Biochemist: An arginine stands out at this site, on a loop right beside a glutamate. The target is a TetR family transcriptional regulator from Archaeoglobus, and the binder is a nanobody, numbered sequentially along its chain.

Target: MTDQSVRIIEAALRLYMKKPPHEVSIEEIAREAKVSKSLIFYHFESKQKLLEEAVMHAFRKMMEEFNPRSVEEVVDYGIGFIAERREFIEFMMYALSQVRIEELERMFGEALEKVASLFEGCRHPRETAIALMAMLDGLSIYSLYFDLGKLEKYREIAMEFVESRRVRA

Starting nanobody: QVQLVESGGGLVQAGGSLRLSCAASGISISINTMGWYRQAPGKERELVAGISVSGSKTYYADSVKGRFTISRDNAKNTVYLQMNSLKPEDTAVYYCAARLPPFDEPDYWGQGTQVTVSS

Predicted starting complex, target first:
């Protein structure tokens, strides 16, 4: 992606975090990015294509920064995200419906590889990693609809789950 | 409300050391990329050191590489900058900053702490 296209994408993302993406106009994005509408359409076929590219860009940037060294770091990242990143969770729930299944497979596959590498010494390490990710993702979704209360209880539950899966040497 | 509070600045002689601390509240440093920036009088603010969301990757400006070390203590929600072999050129206001992926620009800034290195 070009420097200009990244500027446009990040401007769009900032707006998408503030209100429903389909309510964000090309005019607003142009003002935020300090570019003309013509330049936006030069880089992107449509507003929908820009949204799709923005979702993929956001995920790539998140994955570049996500390099956990332990299961505790995965759990702490997930719990912290629930506590602090509500607007991003809302955006992602909408946004994931806007990309092709093949792109989602690639995105989640990358995340899985990073997490699964930490389950050496556990029963069914790949499946355990998927189950942990599903638990944290599910809590993120439910946090939009339910008061989860003290998140430390969910941290404890996740850590107990992982410990129950360890194989003793 | 997010707050980043720097401490540990001051006056030090060339060749000396200082340790800066950045205490965060309202955000978790374990899910944010943290960085130290500095701004000398009449100069633009520059990134000095950064530490990734997961804490496995660090970045250093060439001018400080080998002399400065960024680290984090997630339990205390605090980021550190150990500054060794200080030079007069390191004189600046040092700012802690938090960057929330996926954005490259920091979302939150501290008020800054003055570091003055005398000859």
């Amino acid at each position: 992606m070009t420097d200009q296209s990244v500027r446009i994408i990040e401007a769009a993302l900032r707006l998408y975090m503030k209100k429903p993406p389909h309510e964000v106009s090309i005019e607003e994005i142009a003002r935020e990015a300090k570019v003309s509408k013509s330049l936006i359409f030069y880089h992107f076929e449509s507003k929908q294509k820009l949204l799709e590219e923005a979702v993929m860009h956001a995920f790539r940037k998140m994955m570049e920064e996500f390099n956990p060294r332990s299961v505790e770091e995965v759990v702490d990242y997930g719990i912290g995200f629930i506590a602090e990143r509500r607007e991003f969770i809302e955006f992602m729930m909408y946004a994931l419906s806007q990309v092709r299944i093949e792109e989602l497979e690639r995105m989640f596959g990358e995340a899985l590889e990073k997490v699964a590498s930490l389950f050496e010494g556990c029963r069914h390490p790949r499946e355990t990693a998927i189950a942990l990710m599903a638990m944290l993702d599910g809590l993120s979704i439910y946090s939009l609809y339910f008061d989860l209360g003290k998140l430390e209880k969910y941290r404890e539950i996740a850590m107990e789950f992982v410990e129950s899966r360890r194989v003793r040497a | 409300q997010v707050q980043l509070v720097e401490s540990g600045g001051g006056l030090v002689q060339a060749g000396g050391s200082l340790r800066l601390s950045c205490a965060a509240s309202g955000i978790s440093i374990s899910i944010n990329t943290m960085g130290w920036y500095r701004q000398a009088p009449g100069k633009e603010r520059e990134l000095v050191a950064g530490i990734s969301v997961s804490g496995s990757k660090t970045y250093y400006a060439d001018s400080v590489k080998g002399r400065f070390t960024i680290s984090r203590d997630n339990a205390k929600n605090t980021v550190y900058l150990q500054m060794n072999s200080l030079k007069p050129e390191d004189t600046a206001v040092y700012y802690c900053a938090a960057r929330l992926p996926p954005f490259d620009e920091p979302d939150y800034w501290g008020q800054g702490t003055q570091v003055t290195v005398s000859s």

Structural biologist: All the structures and binding effects here come from prediction, not from experiment.

Biochemist: Tell me whether aspartate in place of Ser56, with glutamate in place of Asp107, affects how the nanobody binds.

Structural biologist: It seems to: predicted binding improves, making this the running best. In CDR2, position 56 trades contact with target Arg69 for a hydrogen bond to Asn67, whose amide suits a carboxylate. Binder Lys57 gains a hydrogen bond to the target's Glu64 backbone. Position 107, in CDR3, has no stable contact either way.

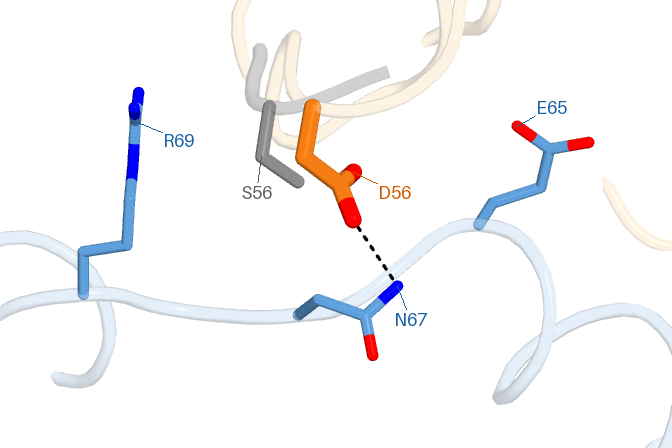
Aspartate (orange) in place of Ser56 (gray), with target Glu65, Asn67 and Arg69 (blue). Each close-up shows one of several predicted models, with close polar atoms joined by dashes; a bond that most other predictions lack is treated as absent in the text.

Biochemist: Is phenylalanine in place of Ile31, with tryptophan in place of Pro102, deleterious?

Structural biologist: No, it is predicted to be neutral, so neither is kept. In CDR1, position 31 exchanges target Arg85 for Phe81. In CDR3, tryptophan adds target Leu13, Met62 and Phe81. But binder Pro101 loses a hydrogen bond and Asp104 a salt bridge, perhaps cancelling the extra packing.

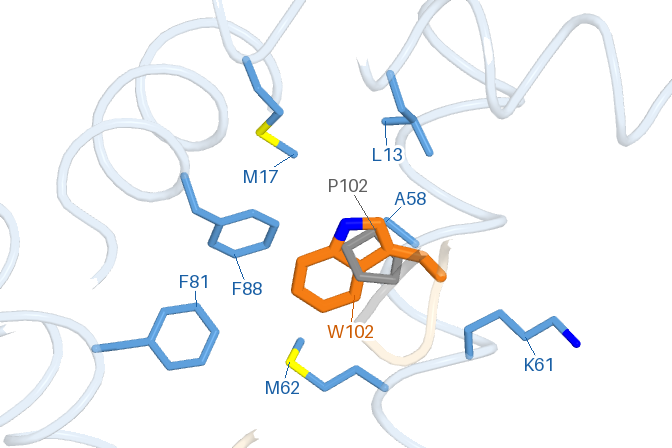
Tryptophan in place of Pro102, with target Leu13, Met62, Phe81 and Phe88.

Biochemist: Can the variant with tyrosine in place of Asn32 and asparagine in place of Ser54 out-bind the running best?

Structural biologist: Yes, it is expected to, and both carry forward. Asn32 only grazes target Glu84, whereas the longer tyrosine hydrogen-bonds to Arg85. Asn54 keeps serine's bonds to target Asn67 and Arg69, adding contact with Phe66 and a hydrogen bond to Glu73. Either substitution could be responsible.

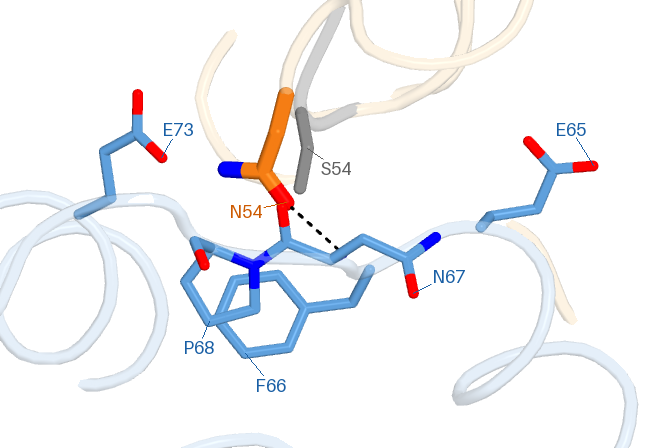
Asparagine in place of Ser54, with target Phe66, Asn67 and Glu73.

Biochemist: State whether isoleucine in place of Tyr32, with valine in place of Glu107, is favourable or unfavourable.

Structural biologist: Strongly unfavourable, by prediction. In the running best, both residues engage target Arg85, Tyr32 by a hydrogen bond and Glu107 now by a salt bridge. Hydrocarbon side chains can form neither, which may be why the variant cannot be placed reliably.

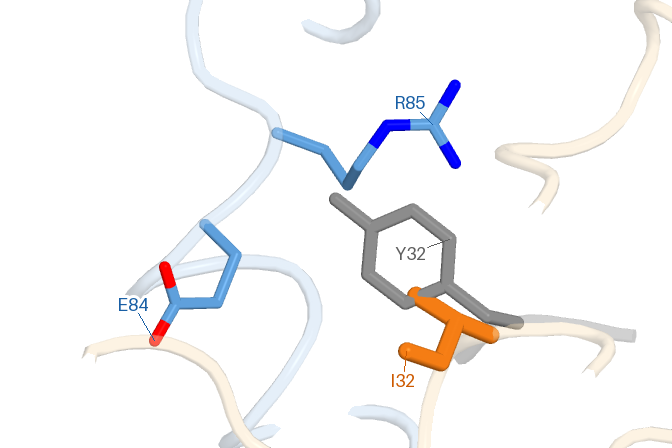
Isoleucine in place of Tyr32, with target Glu84 and Arg85.

Biochemist: What is the expected outcome of phenylalanine in place of Ser30 and alanine in place of Asp56?

Structural biologist: Probably diminished binding. Phenylalanine rests against target Asp76, which serine only brushes, but alanine gives up the hydrogen bond to target Asn67. Binder Val53 and Asn54 also lose contacts, suggesting a loosened CDR2.

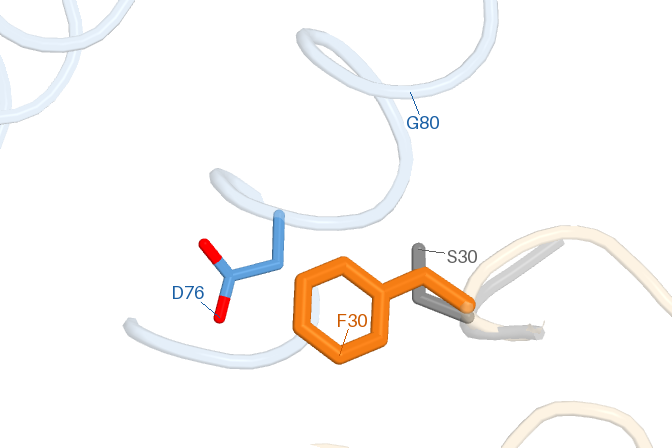
Phenylalanine in place of Ser30, with target Asp76 and Gly80.

Biochemist: Evaluate the effect on affinity of tyrosine in place of Ile27 and histidine in place of Tyr32.

Structural biologist: Computed affinity decreases. Position 27 lies against target Glu84 either way. The shorter histidine loses the hydrogen bond to target Arg85, and binder Ile31 loses that arginine too. A new bond from binder Ser30 to the target's Asp76 backbone apparently does not compensate.

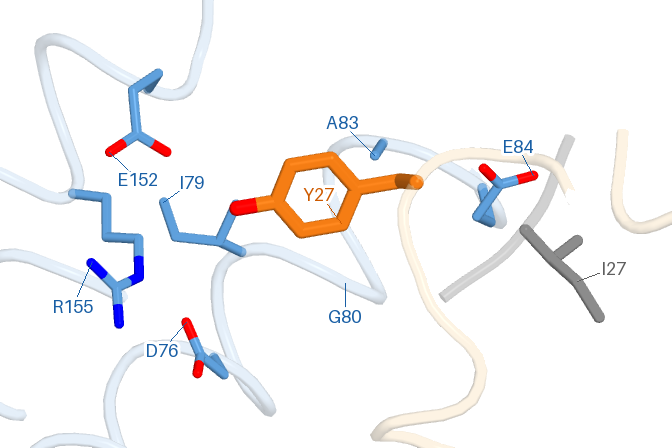
Tyrosine in place of Ile27, with target Ala83 and Glu84, the old binder laid onto the new pose.

Biochemist: Tell me whether isoleucine in place of Pro102, with leucine in place of Phe103, affects binding.

Structural biologist: It seems to: modelled binding improves, and this becomes the running best. Ile102 retains target Ala58, Met62 and Phe88 and adds Met17, while Leu103 keeps phenylalanine's target partners, Leu13, Arg14 and Met17. Branched aliphatic chains may fit this largely hydrophobic helical surface better. Binder Glu105 also gains contact with target Arg14.

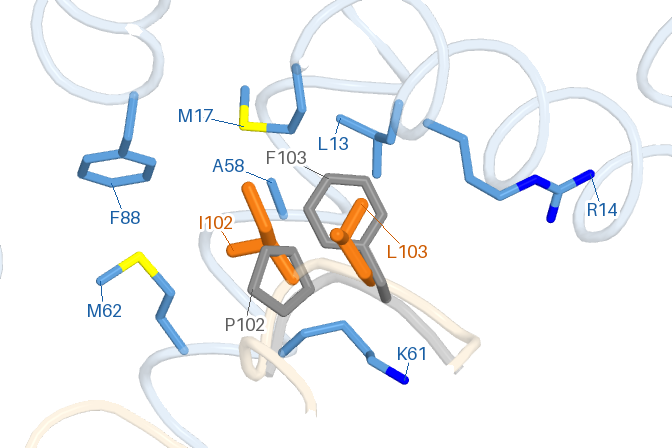
Isoleucine in place of Pro102 and leucine in place of Phe103, with target Leu13, Met17, Met62 and Phe88.

Biochemist: Is histidine in place of Tyr32, with aspartate in place of Lys57, deleterious?

Structural biologist: No, it is computed to be neutral, and the running best stands. Position 32 switches its hydrogen bond from target Arg85 to Glu84, and position 57 loses its bond to target Glu64. New packing by binder Ser30, Ile31 and Thr33 may offset the losses.

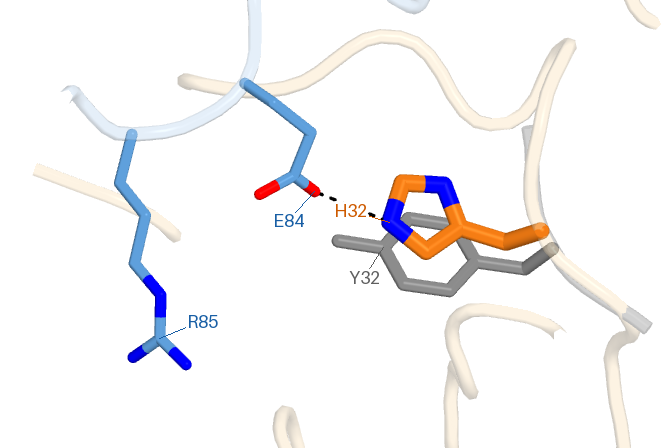
Histidine in place of Tyr32, with target Glu84 and Arg85.

Biochemist: Can a variant with glycine in place of Ile31 and serine in place of Asn54 out-bind the running best?

Structural biologist: No, it is predicted to fall far short, with no trustworthy binding mode. Glycine removes the side chain covering target Tyr77, Gly80, Phe81 and Arg85, and serine removes the amide bonded to target Glu73. Earlier designs accommodate Ser54, so I suspect the glycine more.

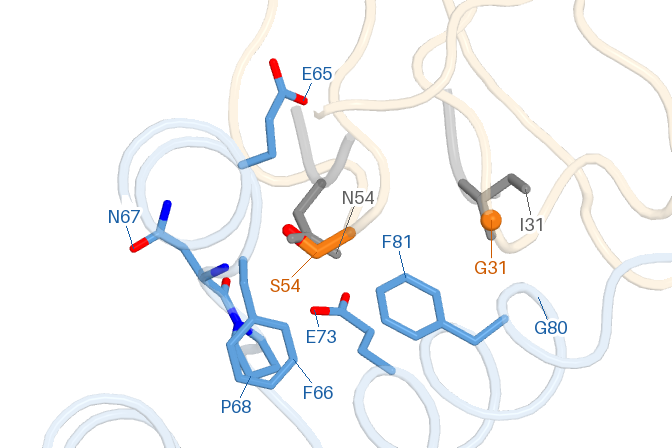
Serine in place of Asn54 and glycine in place of Ile31, with target Asn67, Glu73, Gly80 and Phe81.

Biochemist: Is lysine in place of Asn54, with histidine in place of Lys57, favourable or unfavourable?

Structural biologist: Highly unfavourable in the prediction, and the binder's placement becomes uncertain. The original pair hydrogen-bonds to target Glu73 and the backbones of Asn67 and Glu64. Lysine complements that glutamate's charge, but may be too long to fit.

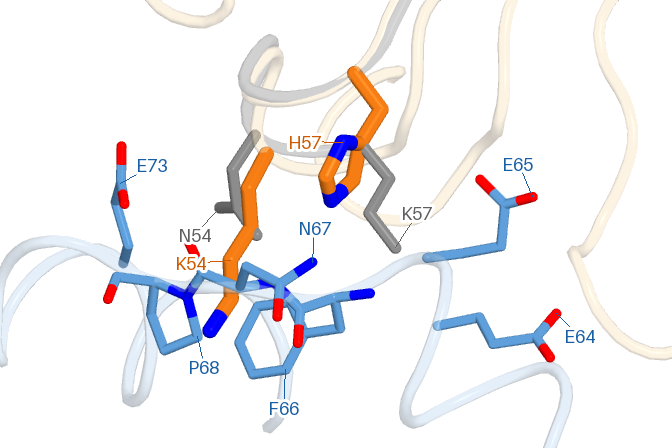
Lysine in place of Asn54 and histidine in place of Lys57, with target Glu64, Asn67 and Glu73, the variant laid onto the earlier pose.

Biochemist: What do you expect from threonine in place of Ile31 and glutamate in place of Asp104?

Structural biologist: Greatly diminished binding is expected, with no dependable pose to explain it. Threonine may be too small and polar for target Tyr77 and Phe81. Asp104 forms a salt bridge with target Arg14 close to the like-charged Glu10, an arrangement a longer acid could upset.

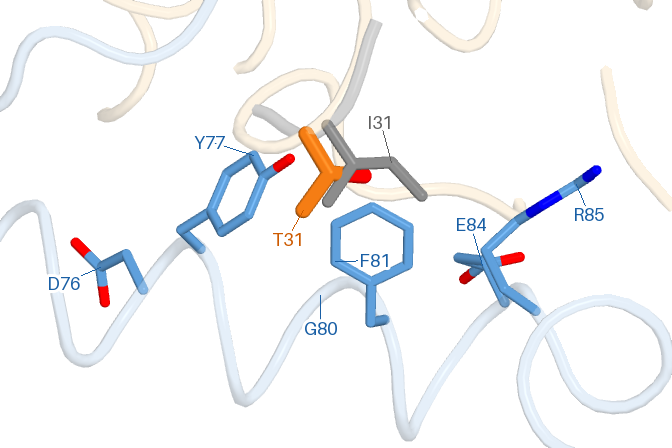
Threonine in place of Ile31, with target Tyr77, Gly80 and Phe81.

Biochemist: Evaluate tryptophan in place of Tyr32 together with glutamine in place of Asp104.

Structural biologist: Predicted affinity decreases sharply. Tryptophan hydrogen-bonds to target Glu84 instead of Arg85. Glutamine bonds to target Glu10 but forfeits the Arg14 salt bridge, and binder Leu103 loses target Met17. Those arginine contacts may matter more than relief from charge repulsion.

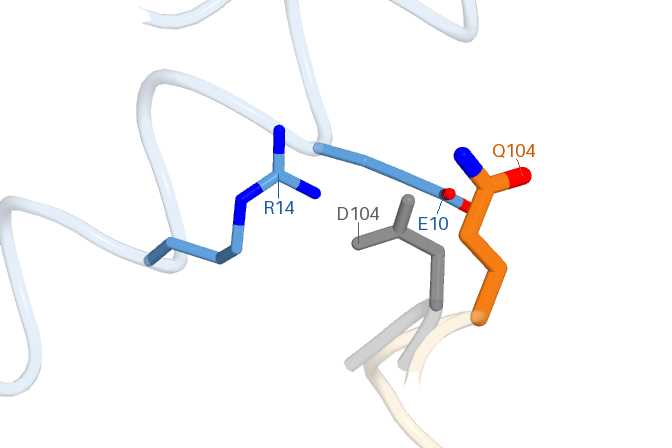
Glutamine in place of Asp104, with target Glu10 and Arg14.

Biochemist: Does arginine in place of Ser28, with leucine in place of Ser30, affect binding?

Structural biologist: It seems to: computed binding improves, and both join the running best. Arg28 keeps the backbone hydrogen bond to target Glu84 and adds packing and a salt bridge there, fitting for this acidic helix. Leu30 settles against target Asp76, which serine hardly reaches. This round cannot separate their contributions.

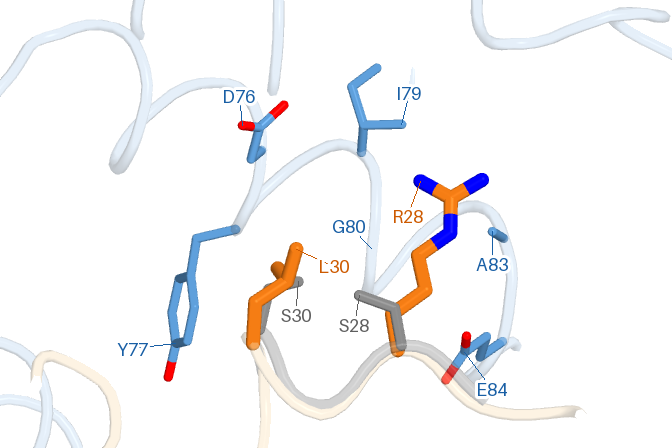
Arginine in place of Ser28 and leucine in place of Ser30, with target Asp76 and Glu84.

Biochemist: Is arginine in place of Leu30, with tyrosine in place of Asp104, deleterious?

Structural biologist: Yes, severely so in the prediction. Arg30 adds a salt bridge to target Asp76, and Tyr104 spreads over target Val6, Glu10, His57 and Lys61. However, binder positions 104 and 105 lose their salt bridges to target Arg14, as does binder Arg28 to target Glu84, plausibly outweighing the gains.

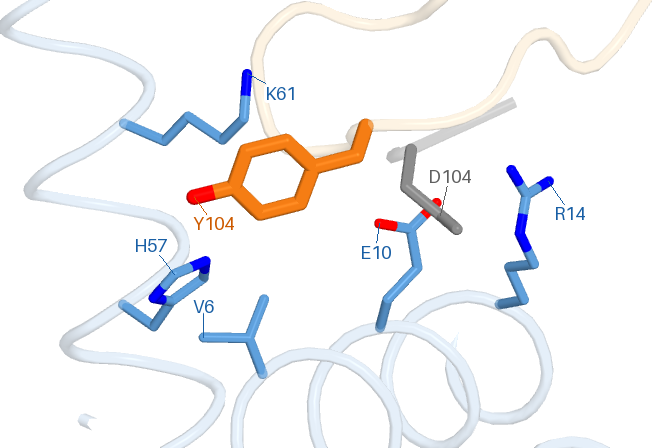
Tyrosine in place of Asp104, with target Glu10, Arg14, His57 and Lys61.

Biochemist: Can the variant with isoleucine in place of Val53 and glutamine in place of Ile102 out-bind the running best?

Structural biologist: No, its modelled binding falls short. Position 53 keeps target Tyr77 and adds Phe66, but position 102 loses target Met17 and Met62, which probably suit a polar amide poorly. Binder Arg28 also loses its salt bridge.

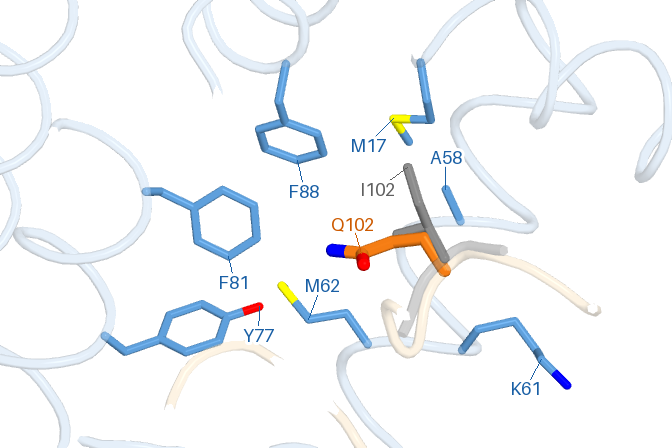
Glutamine in place of Ile102, with target Met17, Ala58, Met62 and Phe88.

Biochemist: State whether phenylalanine in place of Leu30, with glutamate in place of Tyr32, is favourable or unfavourable.

Structural biologist: It is predicted to be very unfavourable. The local contacts do not explain it: phenylalanine keeps target Asp76 and adds Tyr77, while glutamate turns the hydrogen bond with target Arg85 into a salt bridge. The cost may lie elsewhere, since binder Arg99 loses its salt bridge to target Glu65, and binder Asn54 loses target Phe66.

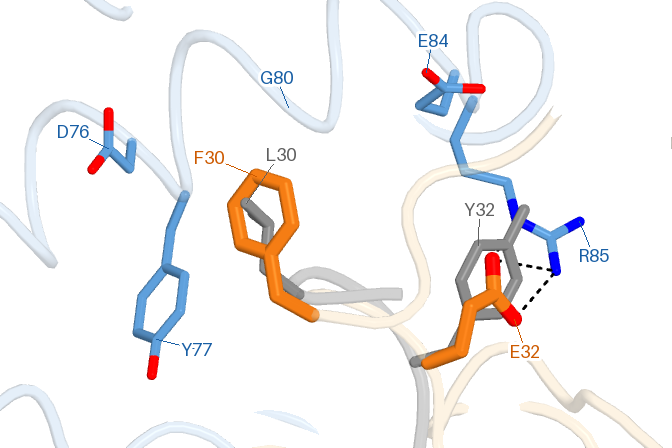
Phenylalanine in place of Leu30 and glutamate in place of Tyr32, with target Asp76, Tyr77 and Arg85.

Biochemist: Which design is best overall?

Structural biologist: The one from round thirteen, carrying Arg28, Leu30, Tyr32, Asn54, Asp56, Ile102, Leu103 and Glu107. It is predicted to bind far better than the start, with a confidently modelled interface.

Final nanobody: QVQLVESGGGLVQAGGSLRLSCAASGIRILIYTMGWYRQAPGKERELVAGISVNGDKTYYADSVKGRFTISRDNAKNTVYLQMNSLKPEDTAVYYCAARLPILDEPEYWGQGTQVTVSS

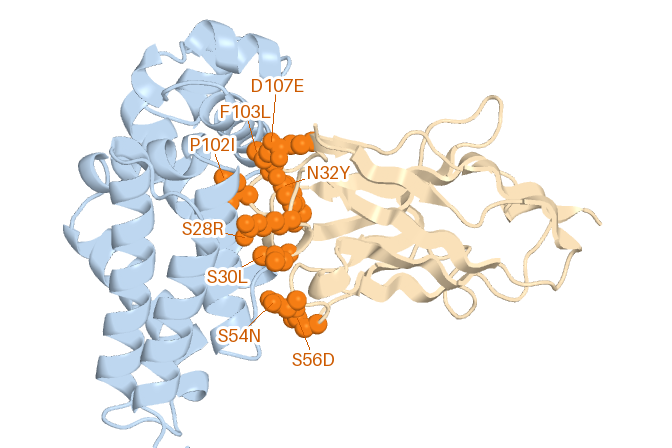
The final complex, target pale blue and binder pale orange, with side chains that differ from the start as orange spheres.

Biochemist: So what does this target want from a binder?

Structural biologist: The predictions favour aliphatic packing bordered by matched polar groups. In CDR1, that means Ile31 against target Tyr77 and Phe81, Leu30 against target Asp76, Arg28 paired with target Glu84, and Tyr32 bonded to target Arg85. In CDR2, they favour the short hydrogen-bonding Asn54 and Asp56 around target Asn67. In CDR3, Ile102 and Leu103 cover the hydrophobic patch around target Met17, acids at 104, 105 and 107 meet target Arg14 and Arg85, and binder Arg99 pairs with target Glu65.

They disfavour small or polar residues at binder position 31, phenylalanine at 30, lysine at 54, glutamine at 102, and replacing Asp104. Because the substitutions come in pairs, each preference is an inference. Above all, the predictions warn against gaining a contact at the expense of established salt bridges.